The target was an archaeal ArnR1-like winged helix-turn-helix domain-containing protein.

Target sequence: MSKTELNEDQRSILKALYKLAEPSGCKAIGEASQLSWRSVMGKMRGLSSQGLVEKPEKGKYIISEKGKEEIS

Starting binder sequence: SSEEEHEYEFLVDVSDVIDEFFPDVHKYLSDKEIASLSPNQFQKLYSKLGGNLSDKEKKAKKKRMVKAAVAFISKQIAAAKKAAEAAAANQ

The predicted pose of the binder on its target:
């Protein structure tokens, strides 16, 4: 069974990252997920600690394979 | 707009500093403690100092604020670690 512990905002961030399909900053992610960049930035550490996102560059994030599984 | 862009760039730098230098920060500080101490403190400082400053002056202030953030977060982590060790010793 898929994990369902993520809240709606976290799922929106993961879906936005999947759609963007490239390393993206919190402003771009916020626009794609309809969240403020402050809200996105505050959630990225939690998502990263769960292995759902990766940070290939300073200030830029991508969805991990585990993150893709959570929104599939 | 110019103030929000400088704040954004500052918080990106703070986040990068935490990720690079304090990867185990959650062992000592909660996410709430980190967020309320780091962003709030530096946002207040930035607001007081960032009034009529030029973009060059705001870049220089940003660099000083990042250095201050490193020093402040290091102190908070050390204090939390020391408190936890003291609590364990008293049990």
């Amino acid at each position: 069974m898929s994990k369902t512990e993520l809240n709606e905002d976290q799922r929106s961030i993961l879906k936005a990252l999947y759609k963007l399909a490239e390393p993206s900053g919190c402003k771009a992610i916020g626009e794609a997920s309809q969240l403020s960049w402050r809200s996105v930035m505050g959630k990225m550490r939690g998502l990263s600690s769960q292995g759902l996102v990766e940070k290939p560059e300073k200030g830029k994030y991508i969805i991990s394979e585990k993150g893709k599984e959570e929104i599939s | 707009s110019s103030e929000e862009e400088h704040e954004y760039e500052f918080l990106v730098d703070v986040s990068d500093v935490i990720d690079e230098f304090f990867p185990d920060v959650h062992k000592y500080l909660s996410d709430k403690e980190i967020a309320s101490l780091s962003p709030n403190q530096f946002q207040k400082l930035y607001s007081k100092l960032g009034g009529n400053l030029s973009d060059k002056e705001k870049k220089a202030k940003k660099k000083r604020m990042v250095k201050a953030a490193v020093a402040f977060i290091s102190k908070q982590i050390a204090a939390a670690k020391k408190a936890a060790e003291a609590a364990a010793a008293n049990q």

All structures and outcomes here were computed, so statements about affinity reflect the quality of a modelled interface and were never tested by experiment.

## Round 1: E4Q+Y8D

With the starting binder as the template, E4Q+Y8D greatly decreased predicted affinity. Both positions lay in the binder's first helix. E4 had hydrogen-bonded to and rested against target W37, while Y8 had lain against target K27, W37 and M41 and hydrogen-bonded to the backbone of C26. The variant could not be placed reliably on the target. A short, charged aspartate seemed a poor substitute for an aromatic ring, although either mutation could have contributed.

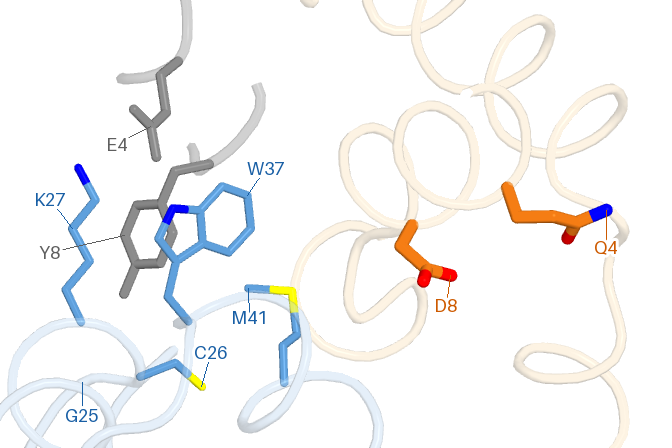
E4Q+Y8D is overlaid on the template's pose near target C26, K27, W37 and M41, with old side chains gray, new ones orange and target residues blue. The close-ups each come from a single predicted structure, whose polar contacts are dashed; the description keeps to bonds found in a majority of the models.

## Round 2: V12P

Predicted affinity fell sharply with V12P. The valine had sat against K58 in a target loop, and the proline variant had no dependable binding pose. Proline lacks the backbone amide hydrogen that a helix needs, so it probably distorted the first helix, which carried most of the interface.

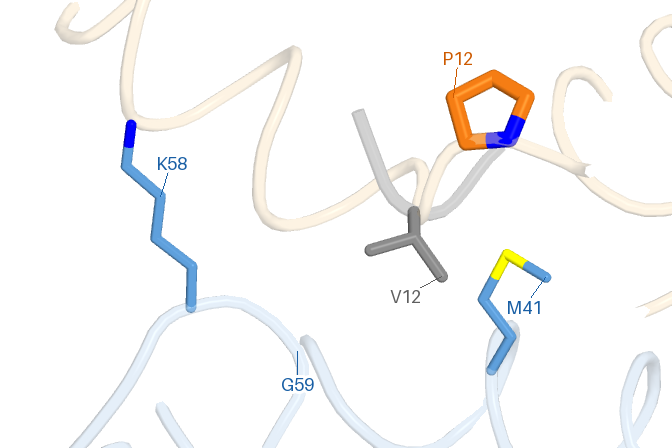
V12P is shown with target M41, K58 and G59.

## Round 3: Y8N

Y8N caused a large decrease in predicted affinity and left the pose uncertain. Asparagine can form hydrogen bonds, but it was probably too small to cover target W37 and M41 while reaching the C26 backbone, as the tyrosine had.

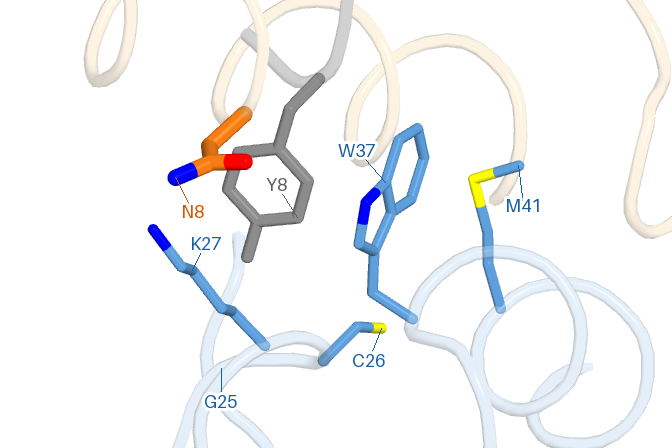
Y8N is shown with target C26, K27, W37 and M41.

## Round 4: E5K+Y8F

The pair E5K+Y8F also decreased predicted affinity greatly, and no convincing complex emerged. Phenylalanine kept the ring but lacked the hydroxyl for bonding to the target's C26 backbone. Lysine put a positive charge where E5, in the same helix, had formed a salt bridge with target K27. Either the missing hydroxyl or charge repulsion could have explained the loss.

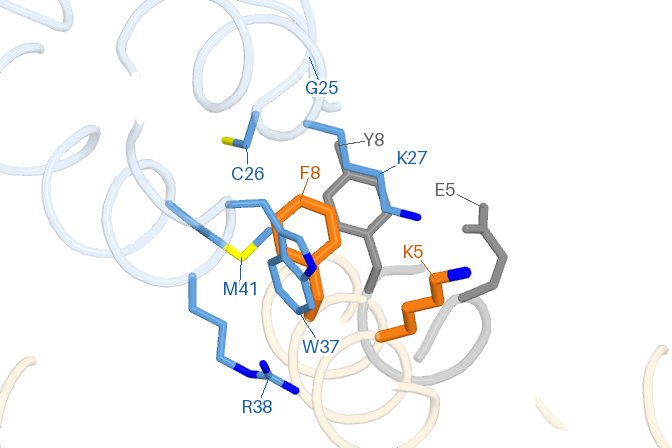
E5K+Y8F is overlaid on the template's pose near target C26, K27, W37 and M41.

## Round 5: S38I

S38I increased predicted affinity. The serine, in the binder's second helix, had made no consistent contact with the target, and the isoleucine only grazed target R45. So light a contact hardly explained the gain, though a larger nonpolar side chain might have steadied the binder's own packing. This variant became the template.

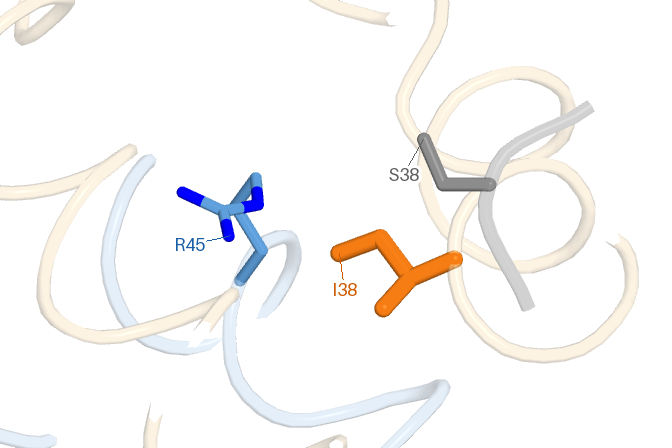
S38I is shown with target R45.

## Round 6: E4R+Y8V

Predicted affinity dropped far below that of the new template with E4R+Y8V, and the binder's placement became unreliable. Arginine replaced the glutamate that had hydrogen-bonded to target W37, bringing positive charge toward an already basic surface. Valine offered neither the ring nor the hydroxyl of Y8. Their separate effects could not be told apart.

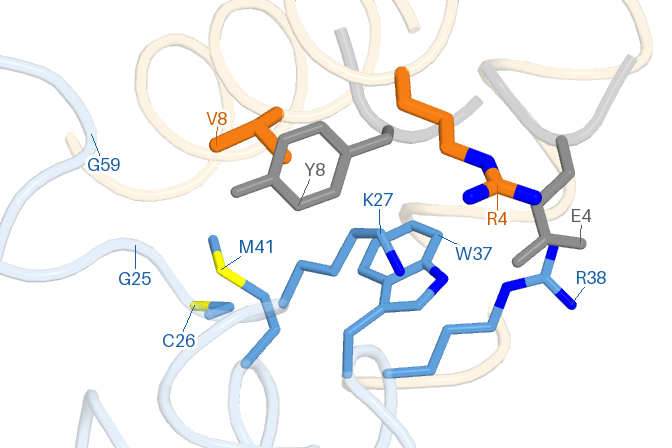
E4R+Y8V is shown with target C26, K27, W37, R38 and M41.

## Round 7: E7W+Y8E

Combining E7W+Y8E produced a steep decrease in predicted affinity. In the template, E7 in the first helix lay against target W37 and formed a salt bridge with R38. The mutations removed that acid and put another in the largely nonpolar site of Y8. No trustworthy pose was found, suggesting that the neighboring acidic and aromatic side chains could not simply trade places.

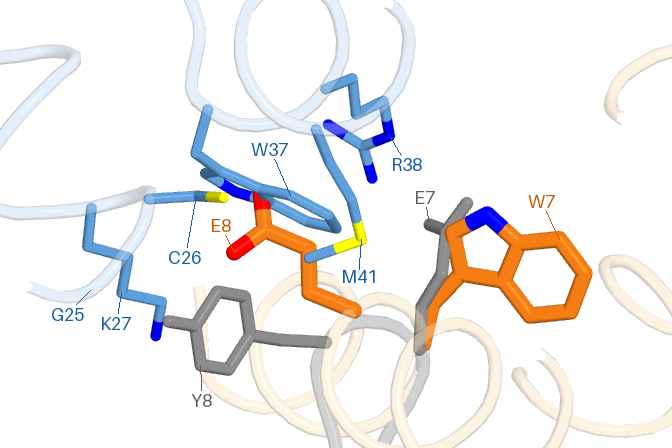
E7W+Y8E is overlaid on the template's pose near target K27, W37, R38 and M41.

## Round 8: Y8I

On its own, Y8I greatly decreased predicted affinity, again leaving no well-defined pose. Isoleucine is hydrophobic, but it has neither a flat face to lay against target W37 and M41 nor a group to bond with the C26 backbone. Nonpolar character alone appeared insufficient here.

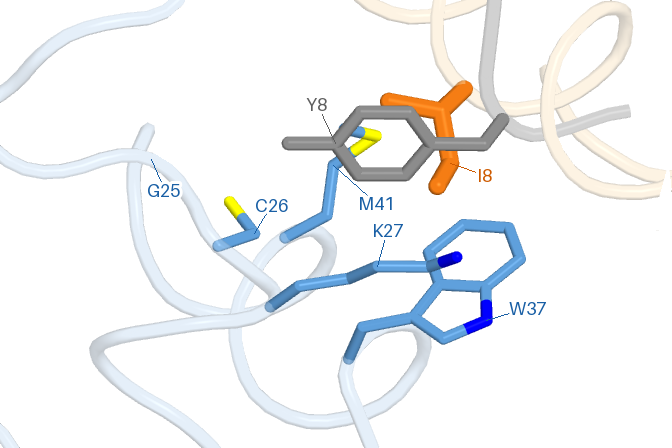
Y8I is shown with target C26, K27, W37 and M41.

## Round 9: L11E

A large decrease in predicted affinity followed L11E. The leucine, one helical turn beyond Y8, had also nestled against target W37 and M41, whereas the variant could not be docked with certainty. Burying a carboxylate against those side chains would have meant shedding its water, probably without a compensating salt bridge.

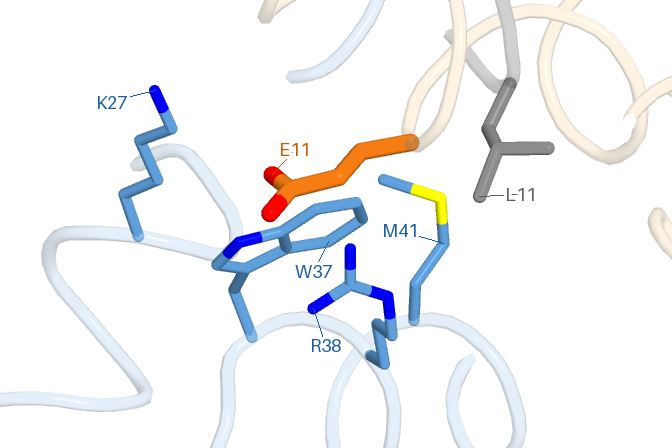
L11E is overlaid on the template's pose near target K27, W37, R38 and M41.

## Round 10: D16E

D16E decreased predicted affinity. Like the aspartate, the glutamate reached from the first helix to form a salt bridge with target K55 and lean on K58, and it added a hydrogen bond to the G59 backbone. Elsewhere, however, binder I34 lost its contact with target R45. The longer side chain might have shifted the binder enough to cost more than the new bond supplied.

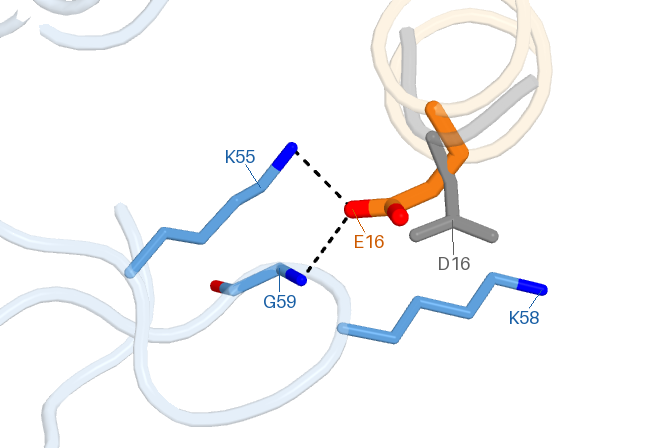
D16E is shown with target K55, K58 and G59.

## Round 11: E7L

Predicted affinity decreased with E7L. The leucine only brushed target R38, giving up the glutamate's salt bridge to that residue and its contact with W37. Binder S15 gained a hydrogen bond to target R45, but this apparently did not make up the difference. An acid seemed the better partner for R38.

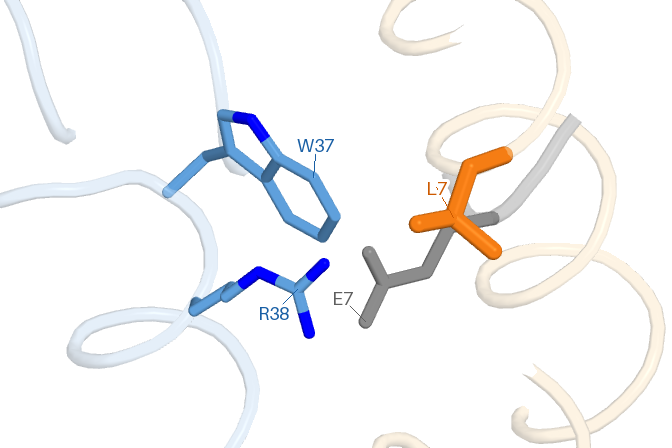
E7L is shown with target W37 and R38.

## Round 12: Y8T

Y8T brought a severe decrease in predicted affinity, with no credible pose. Threonine retained a hydroxyl, but held it much closer to the helix, probably out of reach of the target's C26 backbone. It also lacked the ring that had covered K27, W37 and M41.

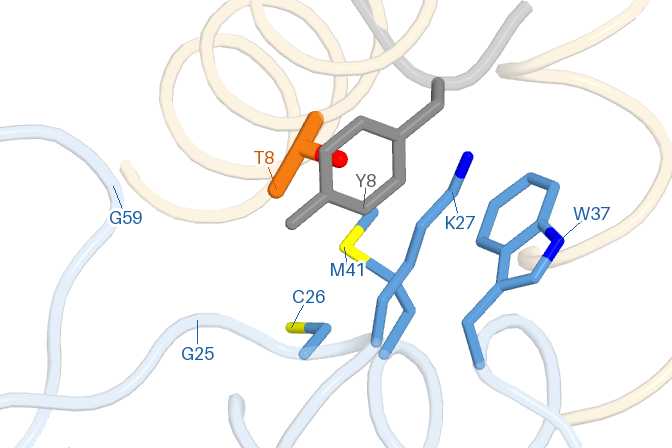
Y8T is shown with target C26, K27, W37 and M41.

## Round 13: E7Y+D19Q

Together, E7Y+D19Q decreased predicted affinity by a wide margin, and the pose was unresolved. E7 had paired with target R38, while D19, farther along the first helix, had formed salt bridges with R45 and K55. Neutralizing both acids probably weakened attraction to the basic surface, though the share of each mutation remained unknown.

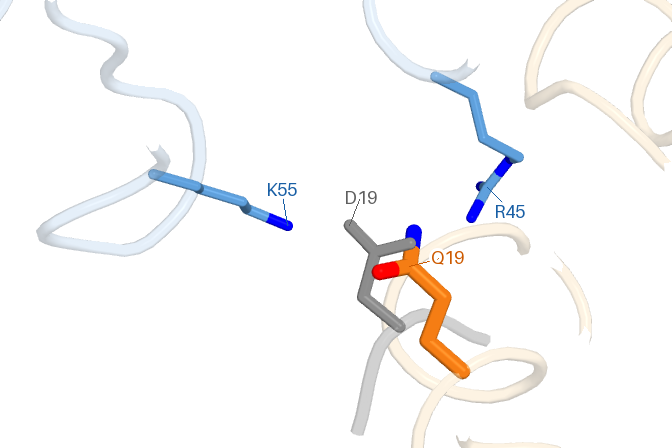
D19Q is overlaid on the template's pose near target R45 and K55.

## Round 14: D16S

D16S left predicted affinity essentially unchanged. The serine still touched target K58 but gave up the salt bridge with K55. That bridge therefore seemed dispensable, perhaps because binder D19 also paired with K55 in the template. With no clear gain, the template kept D16.

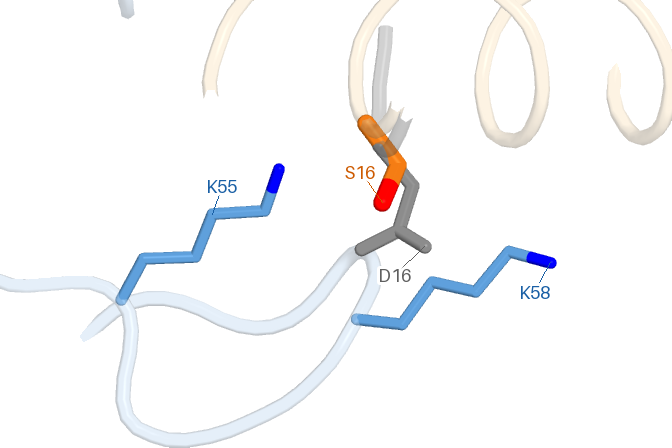
D16S is shown with target K55 and K58.

## Round 15: S15Y

Predicted affinity increased with S15Y. The serine, in the first helix, had only skimmed target R45 and K55, whereas the tyrosine settled against M41 and R45. Binder D19 also came to rest on R45, and binder D31 gained a hydrogen bond to the target's G46 backbone. The ring probably filled underused space, where both methionine and arginine offer good surfaces for an aromatic partner. The template now carried S15Y+S38I.

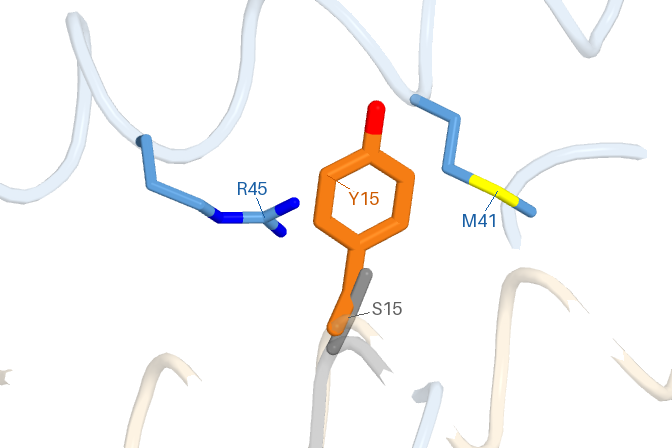
S15Y is shown with target M41 and R45.

## Round 16: E4F

E4F sharply decreased predicted affinity. The glutamate had both hydrogen-bonded to target W37 and lain against it, but the phenylalanine made only glancing contact. Although aromatic rings often stack well, this position seemed to need a flexible polar partner for the tryptophan.

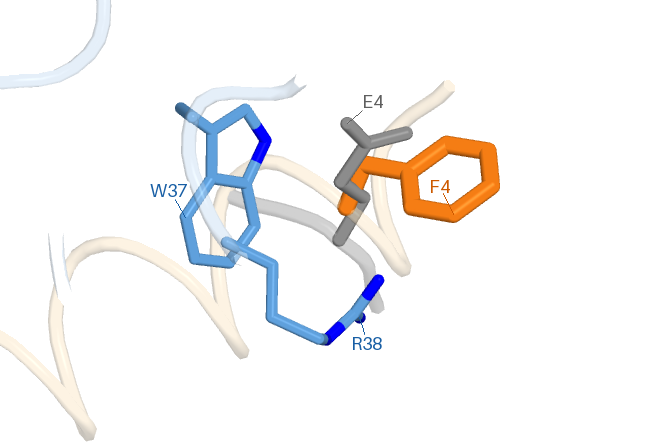
E4F is shown with target W37 and R38.

## Round 17: L11Q+P39M

The combination L11Q+P39M increased predicted affinity and was kept. Glutamine preserved the leucine's contacts with target W37 and M41. Its tolerance suggested that charge, more than polarity, had been the problem with the similarly shaped glutamate in round 9, although the surrounding binder sequence differed. Neither proline nor methionine at binder position 39, in the second helix, contacted the target consistently. The contacts did not explain the gain, and neither mutation could be credited alone.

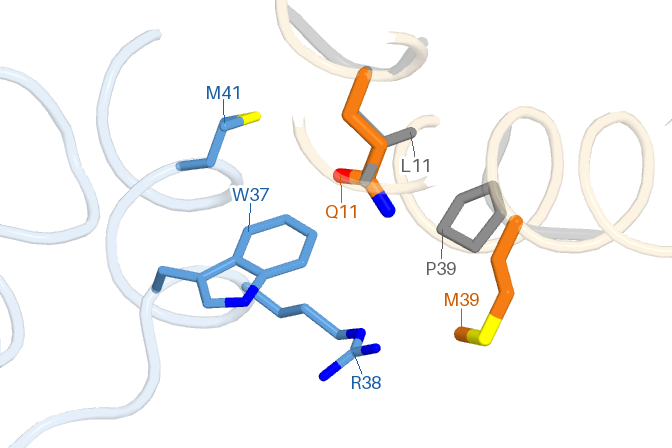
L11Q+P39M is shown with target W37, R38 and M41.

## The final design

The best design carried L11Q+S15Y+S38I+P39M. Its interface was modelled with confidence, and its predicted affinity was far higher than that of the starting binder.

Final binder sequence: SSEEEHEYEFQVDVYDVIDEFFPDVHKYLSDKEIASLIMNQFQKLYSKLGGNLSDKEKKAKKKRMVKAAVAFISKQIAAAKKAAEAAAANQ

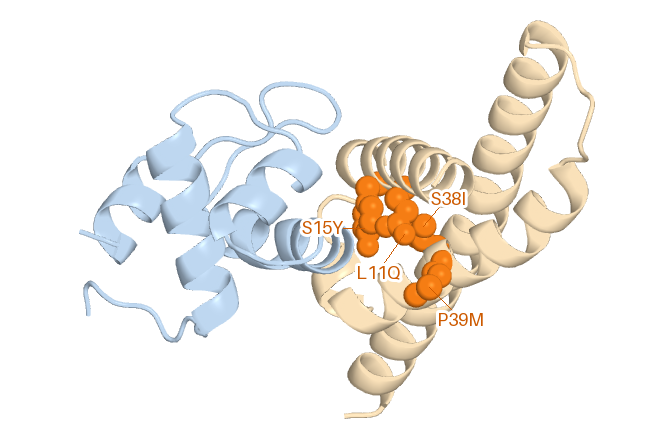
The final complex is shown with the target pale blue, the binder pale orange and the side chains that differ from the start as orange spheres.

## What the target favored

The predictions favored a binder helix that laid aromatic side chains over the target's W37 and M41 and met the surrounding basic residues with acids. Tyrosine at binder position 8 appeared central, combining broad packing with a hydrogen bond to the C26 backbone, and every variant that replaced it fared far worse. A tyrosine at position 15 extended the packing to target R45. Between them, position 11 accommodated an uncharged leucine or glutamine, the latter tried only alongside P39M.

Around this core, the models favored glutamate at binder position 4 for target W37 and at position 7 for R38. Binder D19 paired with R45 and K55, though its contribution was never isolated, and V12 and D13 engaged K58. Position 16 accepted aspartate or serine better than the longer glutamate. Away from the first helix, isoleucine was preferred to serine at position 38, for reasons the contacts left unclear.

The predictions argued against proline at position 12 within the contact helix, a small or aliphatic side chain at position 8, a negative charge at position 11, and nonpolar replacements for the glutamates at positions 4 and 7.